# Reading the interface between a nanobody and a RidA protein

The target is a RidA family protein from Pseudomonadota.

Target sequence: MAEIRRLQSNPRMSGAVVHNGVVSLSGQVAIDHRGGVVADQVREVLERIDLLLAEAGADKSRLLTANLYLADIASLGVLNAAWDRWVVPGCTPTRTTIQAVLASPDYAVEIAVTAALD

Starting nanobody, numbered sequentially along the chain: QLQLVESGGGLVQAGGSLRLSCTASGFTGRAGWFRQGPGKEREFVASISKFAGRTYYADSVKGRFTISRDNAKNTLYLQMNSLKSEDTAVYYCATGAMGDDDIYGERWYSYWGKGTRVTVSS

The predicted pose of the binder on its target:
Amino acid sequence: MAEIRRLQSNPRMSGAVVHNGVVSLSGQVAIDHRGGVVADQVREVLERIDLLLAEAGADKSRLLTANLYLADIASLGVLNAAWDRWVVPGCTPTRTTIQAVLASPDYAVEIAVTAALD
Amino acid sequence: QLQLVESGGGLVQAGGSLRLSCTASGFTGRAGWFRQGPGKEREFVASISKFAGRTYYADSVKGRFTISRDNAKNTLYLQMNSLKSEDTAVYYCATGAMGDDDIYGERWYSYWGKGTRVTVSS
Repeated sequence: MAEIRRLQSNPRMSGAVVHNGVVSLSGQVAIDHRGGVVADQVREVLERIDLLLAEAGADKSRLLTANLYLADIASLGVLNAAWDRWVVPGCTPTRTTIQAVLASPDYAVEIAVTAALD
Repeated sequence: QLQLVESGGGLVQAGGSLRLSCTASGFTGRAGWFRQGPGKEREFVASISKFAGRTYYADSVKGRFTISRDNAKNTLYLQMNSLKSEDTAVYYCATGAMGDDDIYGERWYSYWGKGTRVTVSS
């Protein structure tokens, strides 16, 4: 049985979980820029993903899956502009993008990813 | 594992100043300072958010303590001015808190240093 490693854990959840050579991130939202413009929130979310992946020993060239949730699907163009600059050419993950009611009205975007380790 | 190392503690006279530093391999979320006085529960002192630099302070230290950070050096600071005897404590650096809603509760911080002692003499 492979060990389960948990990063940024608190009584409610872990920011990332590593098992069987895969790291799974909790859905990331913009905490510092909550309530702000969509572009700033997307930038923060992608930076949070970068930091968590790095802590786990991975990076965005190793992405497997990405689930993207928008409070308003009209923001897809803004999301895609930032996403396309951020992803590694040739290393894009599977991607699902939908509109959803997020846990706070202040969140414009939430992104959950998995990545390969080693 | 993420490592946090505090420094800058020591003996100082009441009314004096000290600057604490916390060096980390990385700050991935909200970072802050907590302290534990003799025979007391550990209590919140100050925190700073990762991206916007938003700061929060315990009422007992507002106006006297300033939290700051240097992202390039992965270093968190606590400038402590106008020190009082009741500020005597072991001061702990903490990080890894993912939300702003949990800024005061130590249980929400995932990573902790071992502490640096501050003694304020009268």

Every structure here, and every verdict on whether a mutation strengthens, weakens or preserves binding, is computed rather than measured.

## The CDR2 and CDR3 loops

Q: Would swapping the starting design for the A52L variant improve predicted binding?

A: Yes, a large improvement. Binder A52, in CDR2, rests against target D32 and hydrogen-bonds to it through the backbone. Leucine keeps both contacts and reaches target H33 as well, while binder T28 settles against target L51. The longer nonpolar side chain probably covers this target loop more fully. A52L is carried forward as the running best.

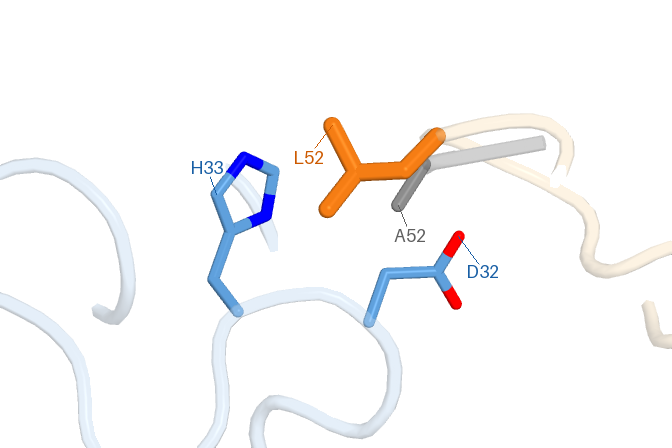
A52L, with the old side chain in gray, the new one in orange and target D32 and H33 in blue. Each close-up shows one of several predicted models, with close polar atoms joined by dashes; the discussion ignores those that don't recur across predictions.

Q: What is the predicted binding consequence of the A97F variant?

A: Essentially unaltered binding. In this design, neither alanine nor phenylalanine at this CDR3 position keeps a steady hold on the target, so the ring appears to add nothing. The running best retains A97.

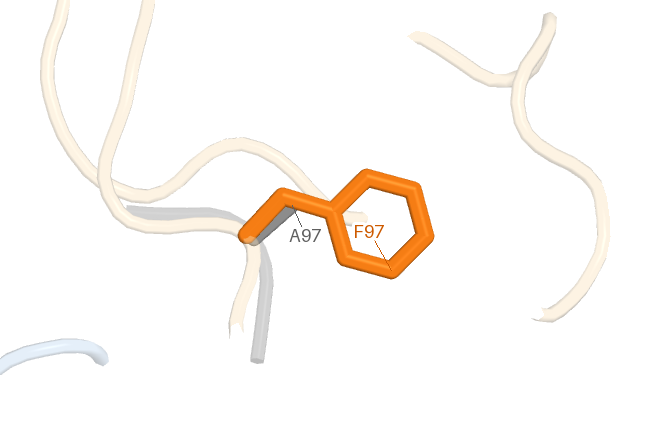
A97F, with no target residue near enough to be drawn.

Q: Would Y111M be expected to mature affinity?

A: No, it sharply erodes predicted affinity. Binder Y111, at the end of CDR3, lies against target Q8 and E55, hydrogen-bonding to E55 and to the backbone of Q8. Methionine keeps none of this. Binder S110 also loses its hydrogen bond to the target S9 backbone, and binder T28 leaves target L51. Tyrosine's combination of ring and hydroxyl seems suited to bridging this target loop and helix.

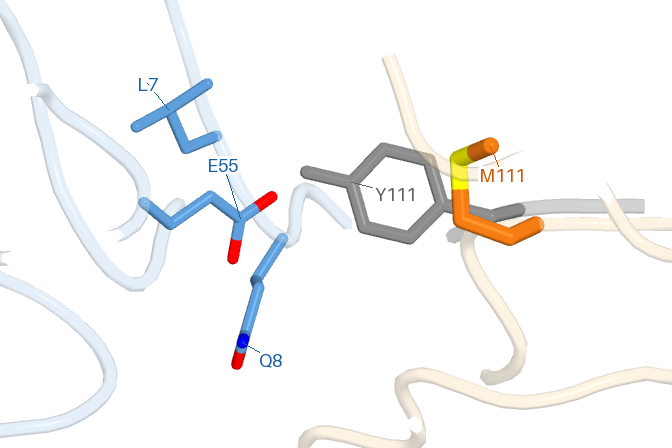
Y111M beside target L7, Q8 and E55.

Q: Should F51R be considered a gain-of-binding variant in the model?

A: No, it loses a great deal of predicted binding. Binder F51 makes a backbone hydrogen bond to target D32 and nestles among D32 and the helix residues E44, E47, R48 and L51. The arginine variant cannot be placed reliably on the target, so its contacts are unknown. A flexible, charged side chain may be a poor substitute for a flat ring here, even with acidic residues nearby.

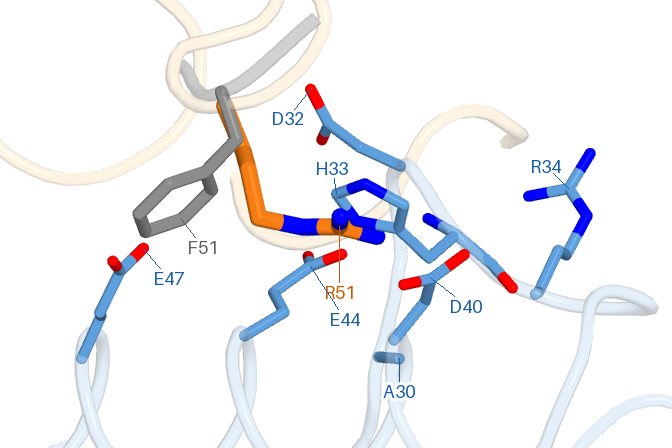
F51R laid onto the earlier design's pose, with target residues including D32, H33, E44 and E47.

Q: Is D102P predicted to undermine what the running best already does well?

A: Yes, it undermines it. Neither aspartate nor proline at this CDR3 position has a lasting target contact, and the only loss is that between binder T28 and target L51. The contacts explain little, though proline's rigid backbone might disturb the loop's shape.

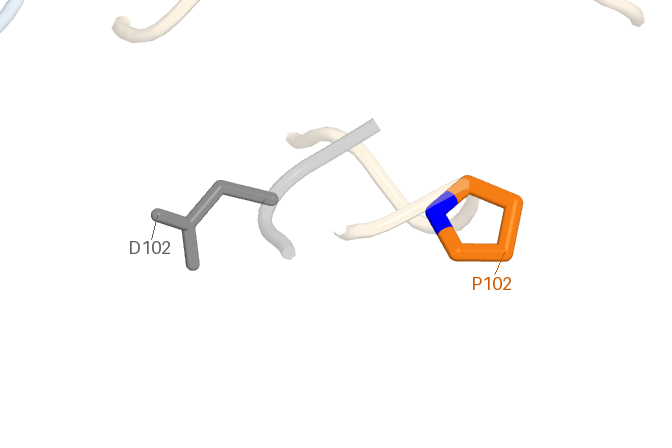
D102P, with the old binder laid onto the new pose and no target residue near enough to be drawn.

Q: Is the S49M variant expected to bind less or more avidly than the running best?

A: Less avidly. Binder S49, in CDR2, hydrogen-bonds to target D32. Methionine trades that bond for packing against target I31 and D32. Elsewhere, binder D100 gains a hydrogen bond to target Y107, and binder T28 parts from target L51. The gains apparently fail to cover the losses, suggesting that a small hydroxyl is the better partner for this aspartate.

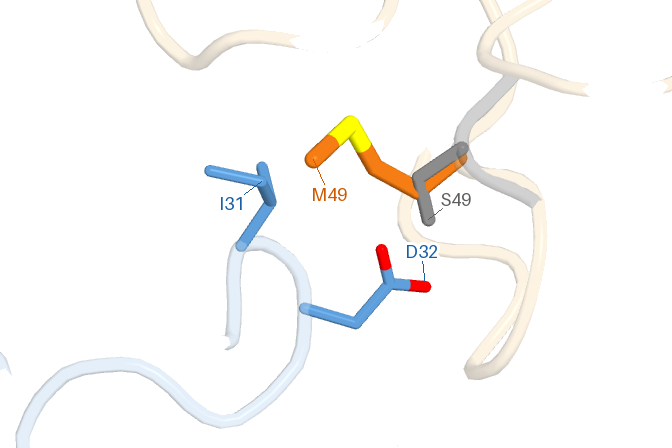
S49M beside target I31 and D32.

## CDR3 and the target's Q8 to M13 loop

Q: Would exchanging the running best for the Y111N variant improve modelled binding?

A: No, a setback. Asparagine can form hydrogen bonds, but it is probably too short to span target Q8 and E55 as tyrosine does, and it holds neither. As with methionine, binder S110 loses its bond to the target S9 backbone and binder T28 loses target L51. The contacts do not explain why the penalty is milder this time.

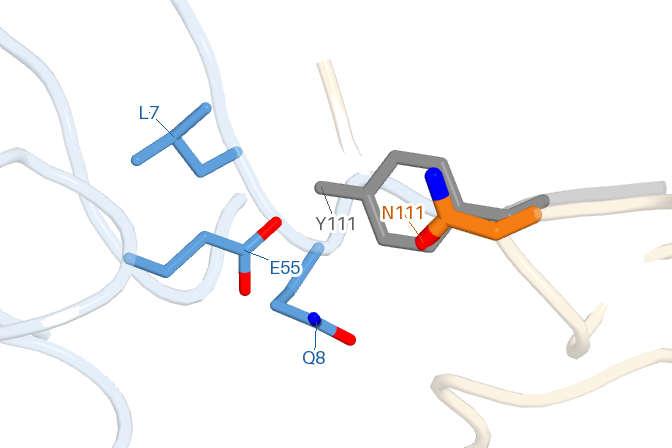
Y111N beside target L7, Q8 and E55.

Q: How would you summarise the computed effect of W108Q?

A: Reduced predicted binding. Binder W108 lies across target N10, P11 and R12. Glutamine replaces that broad contact with a hydrogen bond to N10, and binder T28 again comes away from target L51. Aromatic rings often stack well on proline, and a polar link seems not to make up for the lost surface.

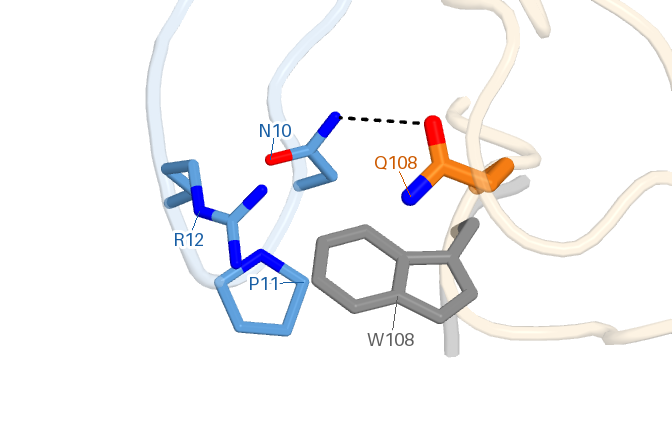
W108Q beside target N10, P11 and R12.

Q: Would W108I count as an affinity-maturing mutation in the model?

A: No, it erodes predicted affinity. Isoleucine is hydrophobic, yet it makes no stable contact with the stretch from target N10 to R12. With a polar and an aliphatic replacement both falling short, the likely requirement is tryptophan's reach and flat face. The running best still carries only A52L.

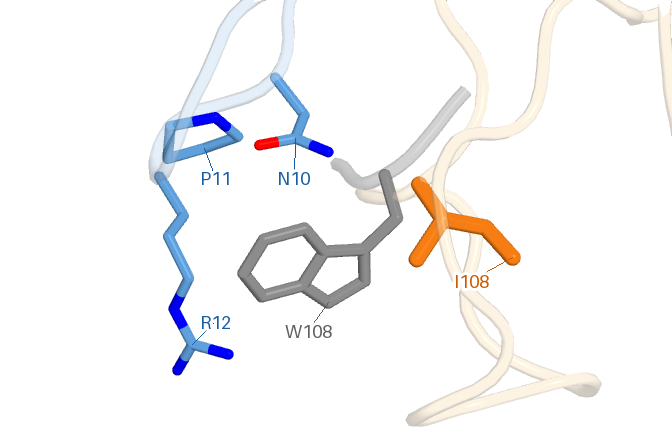
W108I beside target N10, P11 and R12.

Q: Should G96Q be considered a predicted gain-of-binding variant?

A: Yes, it gains binding in the model. Binder position 96, near the start of CDR3, only grazes target Q8 whether it holds glycine or glutamine. The difference lies in its neighbours: binder A97 now rests against Q8, and binder M98 no longer does. Replacing a flexible glycine may help indirectly by repositioning the loop. G96Q joins A52L in the running best.

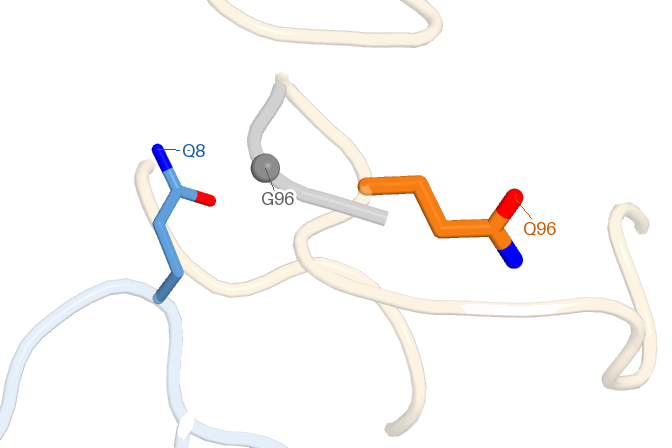
G96Q beside target Q8.

Q: Does the model suggest that A97G undermines the strengths of the running best?

A: Yes, it undermines them. The packing of binder A97 against target Q8 disappears, and glycine instead makes backbone hydrogen bonds to target Q8 and R48. New hydrogen bonds need not mean a better design: losing the methyl group and loosening the loop plausibly cost more than these bonds return.

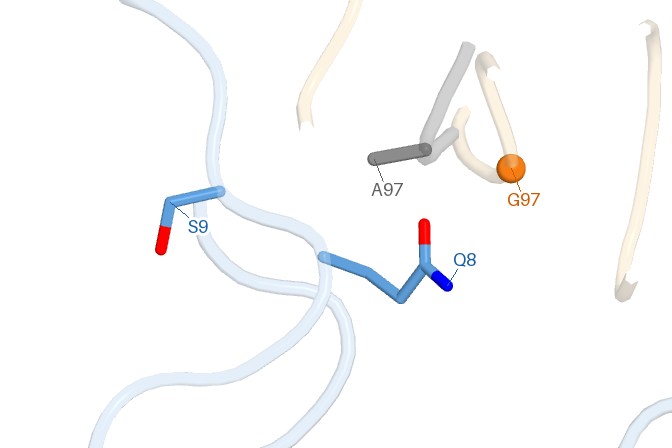
A97G beside target Q8 and S9.

## Around the target's I31 to R34 loop

Q: Is the D100L/Y111S variant predicted to bind less or more avidly than the running best?

A: Far less avidly. In the running best, binder D100 touches target I31 and forms a salt bridge with R34, whereas leucine merely brushes target N10, M13 and I31. Serine at binder position 111 gives up the tyrosine's contacts with target Q8 and E55, and the bond from binder S110 to the target S9 backbone goes too. The other Y111 variants make Y111S a likely contributor, but this pair cannot separate the two effects.

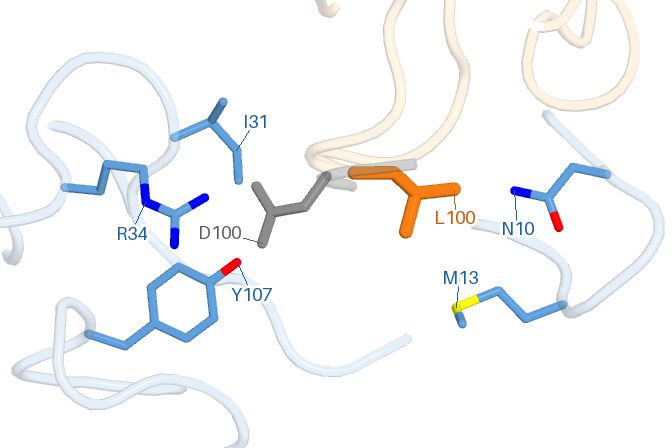
D100L beside target N10, M13, I31, R34 and Y107.

Q: Would swapping the running best for the D100M variant improve predicted binding?

A: No, it is a lateral change. Methionine leaves target I31 and R34 and leans on target R12. Meanwhile binder D101 switches its salt bridge from R12 to R34. The neighbouring aspartate seems to cover for the missing charge, which may be why the mutation is tolerated. The running best keeps D100.

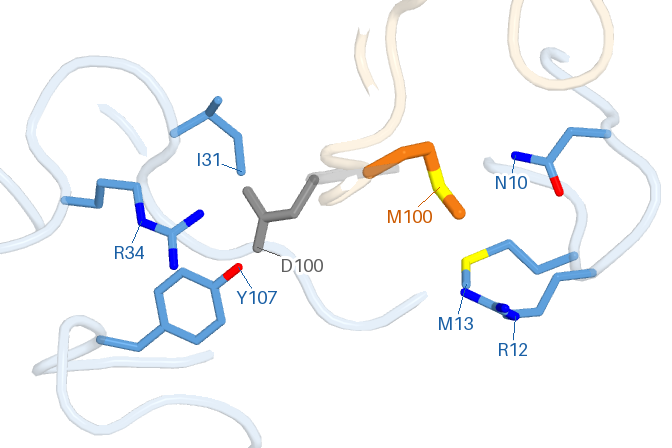
D100M beside target N10, R12, M13, I31, R34 and Y107.

Q: What binding consequence is expected from the L52N variant?

A: Reduced binding. Asparagine still touches target D32 and hydrogen-bonds to its backbone, but it lacks leucine's contact with target H33. Binder K50 gains a backbone bond to D32 while binder S49 loses its own bond there. Binder D101 also leaves target R12 and takes over the salt bridge to R34 from binder D100. Amid these shifts, the loss of H33 echoes the weaker predicted binding with alanine here.

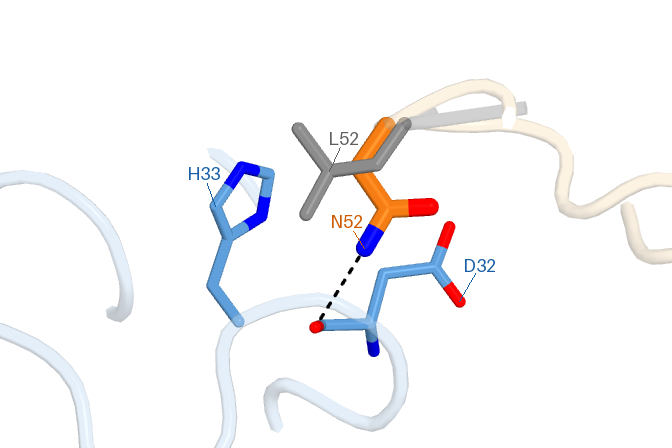
L52N beside target D32 and H33.

## The target's E44 to E55 helix and the nearby loops

Q: Would A97F, now made alongside A52L/G96Q, be expected to mature affinity?

A: Yes, it matures predicted affinity. Where alanine touches only target Q8, phenylalanine also reaches R48, L51 and L52 on the target helix, and its backbone hydrogen-bonds to R48. Binder M98 adds a backbone bond to target N10. The leucines and the long stem of the arginine offer a good surface for an aromatic ring.

The same mutation is neutral without G96Q, the only difference between the two backgrounds. Binder Q96 therefore seems to place position 97 where a ring can be useful. The running best becomes A52L/G96Q/A97F.

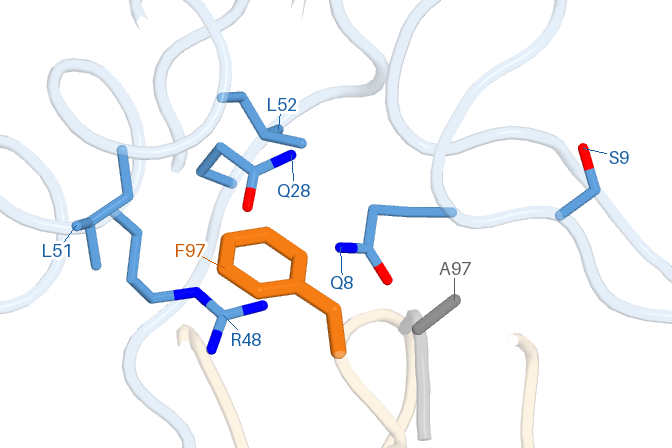
A97F beside target Q8, S9, Q28, R48, L51 and L52.

Q: Should K50Y/G99M be considered a gain-of-binding variant in the model?

A: Yes, it gains predicted binding. Binder K50 only skims target D32 and L51, whereas tyrosine sits against L51, a natural partner for its ring. At binder position 99, glycine has marginal contact with target I31, and methionine has similarly faint contact with N10, R12, M13 and I31. Hydrogen bonds from binder T28 to target Q8 and from binder M98 to target N10 are lost. The tyrosine makes the clearer new contact, but neither mutation is tested alone, so the credit belongs to the pair. Both are carried forward.

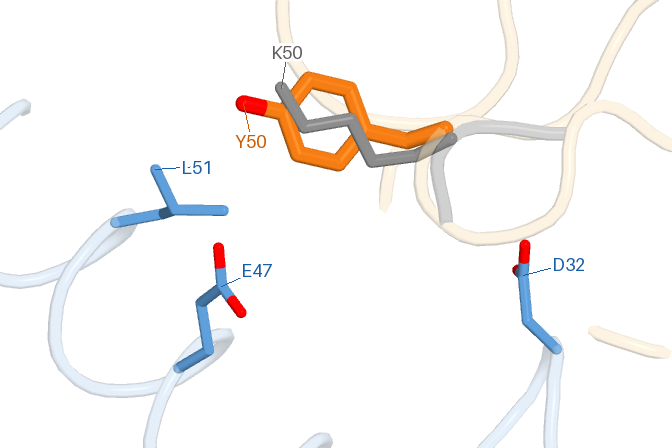
K50Y beside target D32, E47 and L51.

Q: Is L52G expected to undermine what the running best already does well?

A: Yes, it undermines it severely. Glycine keeps the backbone hydrogen bond to target D32 but has no side chain to lay against D32 and H33. Binder F51 also stops packing against target R48, as does binder Y111 against target E55. New hydrogen bonds link binder T28, G53 and R54 to target Q8, D32 and I31 respectively, without rescuing the variant. Leucine's bulk probably helps seat the wider interface as well as covering H33.

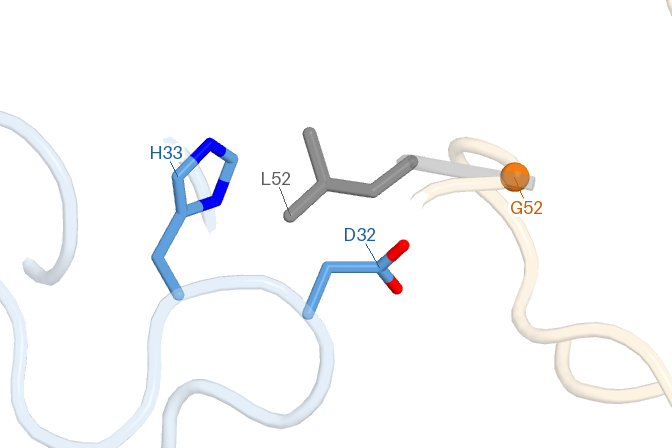
L52G beside target D32 and H33.

## The interface as a whole

The best design overall is K50Y/A52L/G96Q/A97F/G99M. It is predicted to bind far better than the starting nanobody, and its interface is modelled with confidence.

Final sequence: QLQLVESGGGLVQAGGSLRLSCTASGFTGRAGWFRQGPGKEREFVASISYFLGRTYYADSVKGRFTISRDNAKNTLYLQMNSLKSEDTAVYYCATQFMMDDDIYGERWYSYWGKGTRVTVSS

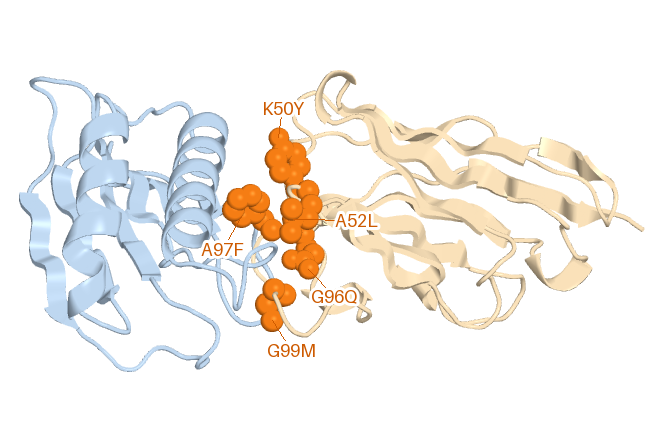
The final complex, with the target in pale blue, the binder in pale orange and the side chains that differ from the start as orange spheres.

The predictions favor a binder that lays large side chains across the target's helix and the two loops beside it. In CDR2, that means phenylalanine at position 51 against target D32, E44, E47 and R48, leucine at 52 to reach target H33, and a small hydrogen-bonding serine at 49 for D32. Tyrosine at binder position 50, against target L51, is favored in combination with methionine at 99.

In CDR3, they favor tryptophan at 108 over target N10 to R12, and tyrosine at 111 between target Q8 and E55. Phenylalanine at 97 adds a hold on the helix when glutamine occupies 96. Binder position 100 tolerates methionine, perhaps because the adjacent aspartate can pair with target R34.

The predictions argue against arginine at binder position 51, methionine at 49, proline at 102, glycine at 52 or 97, alanine or asparagine at 52, and the non-aromatic replacements tried at 108 and 111. Against this target, they repeatedly prefer keeping well-fitted side-chain packing to trading it for new hydrogen bonds.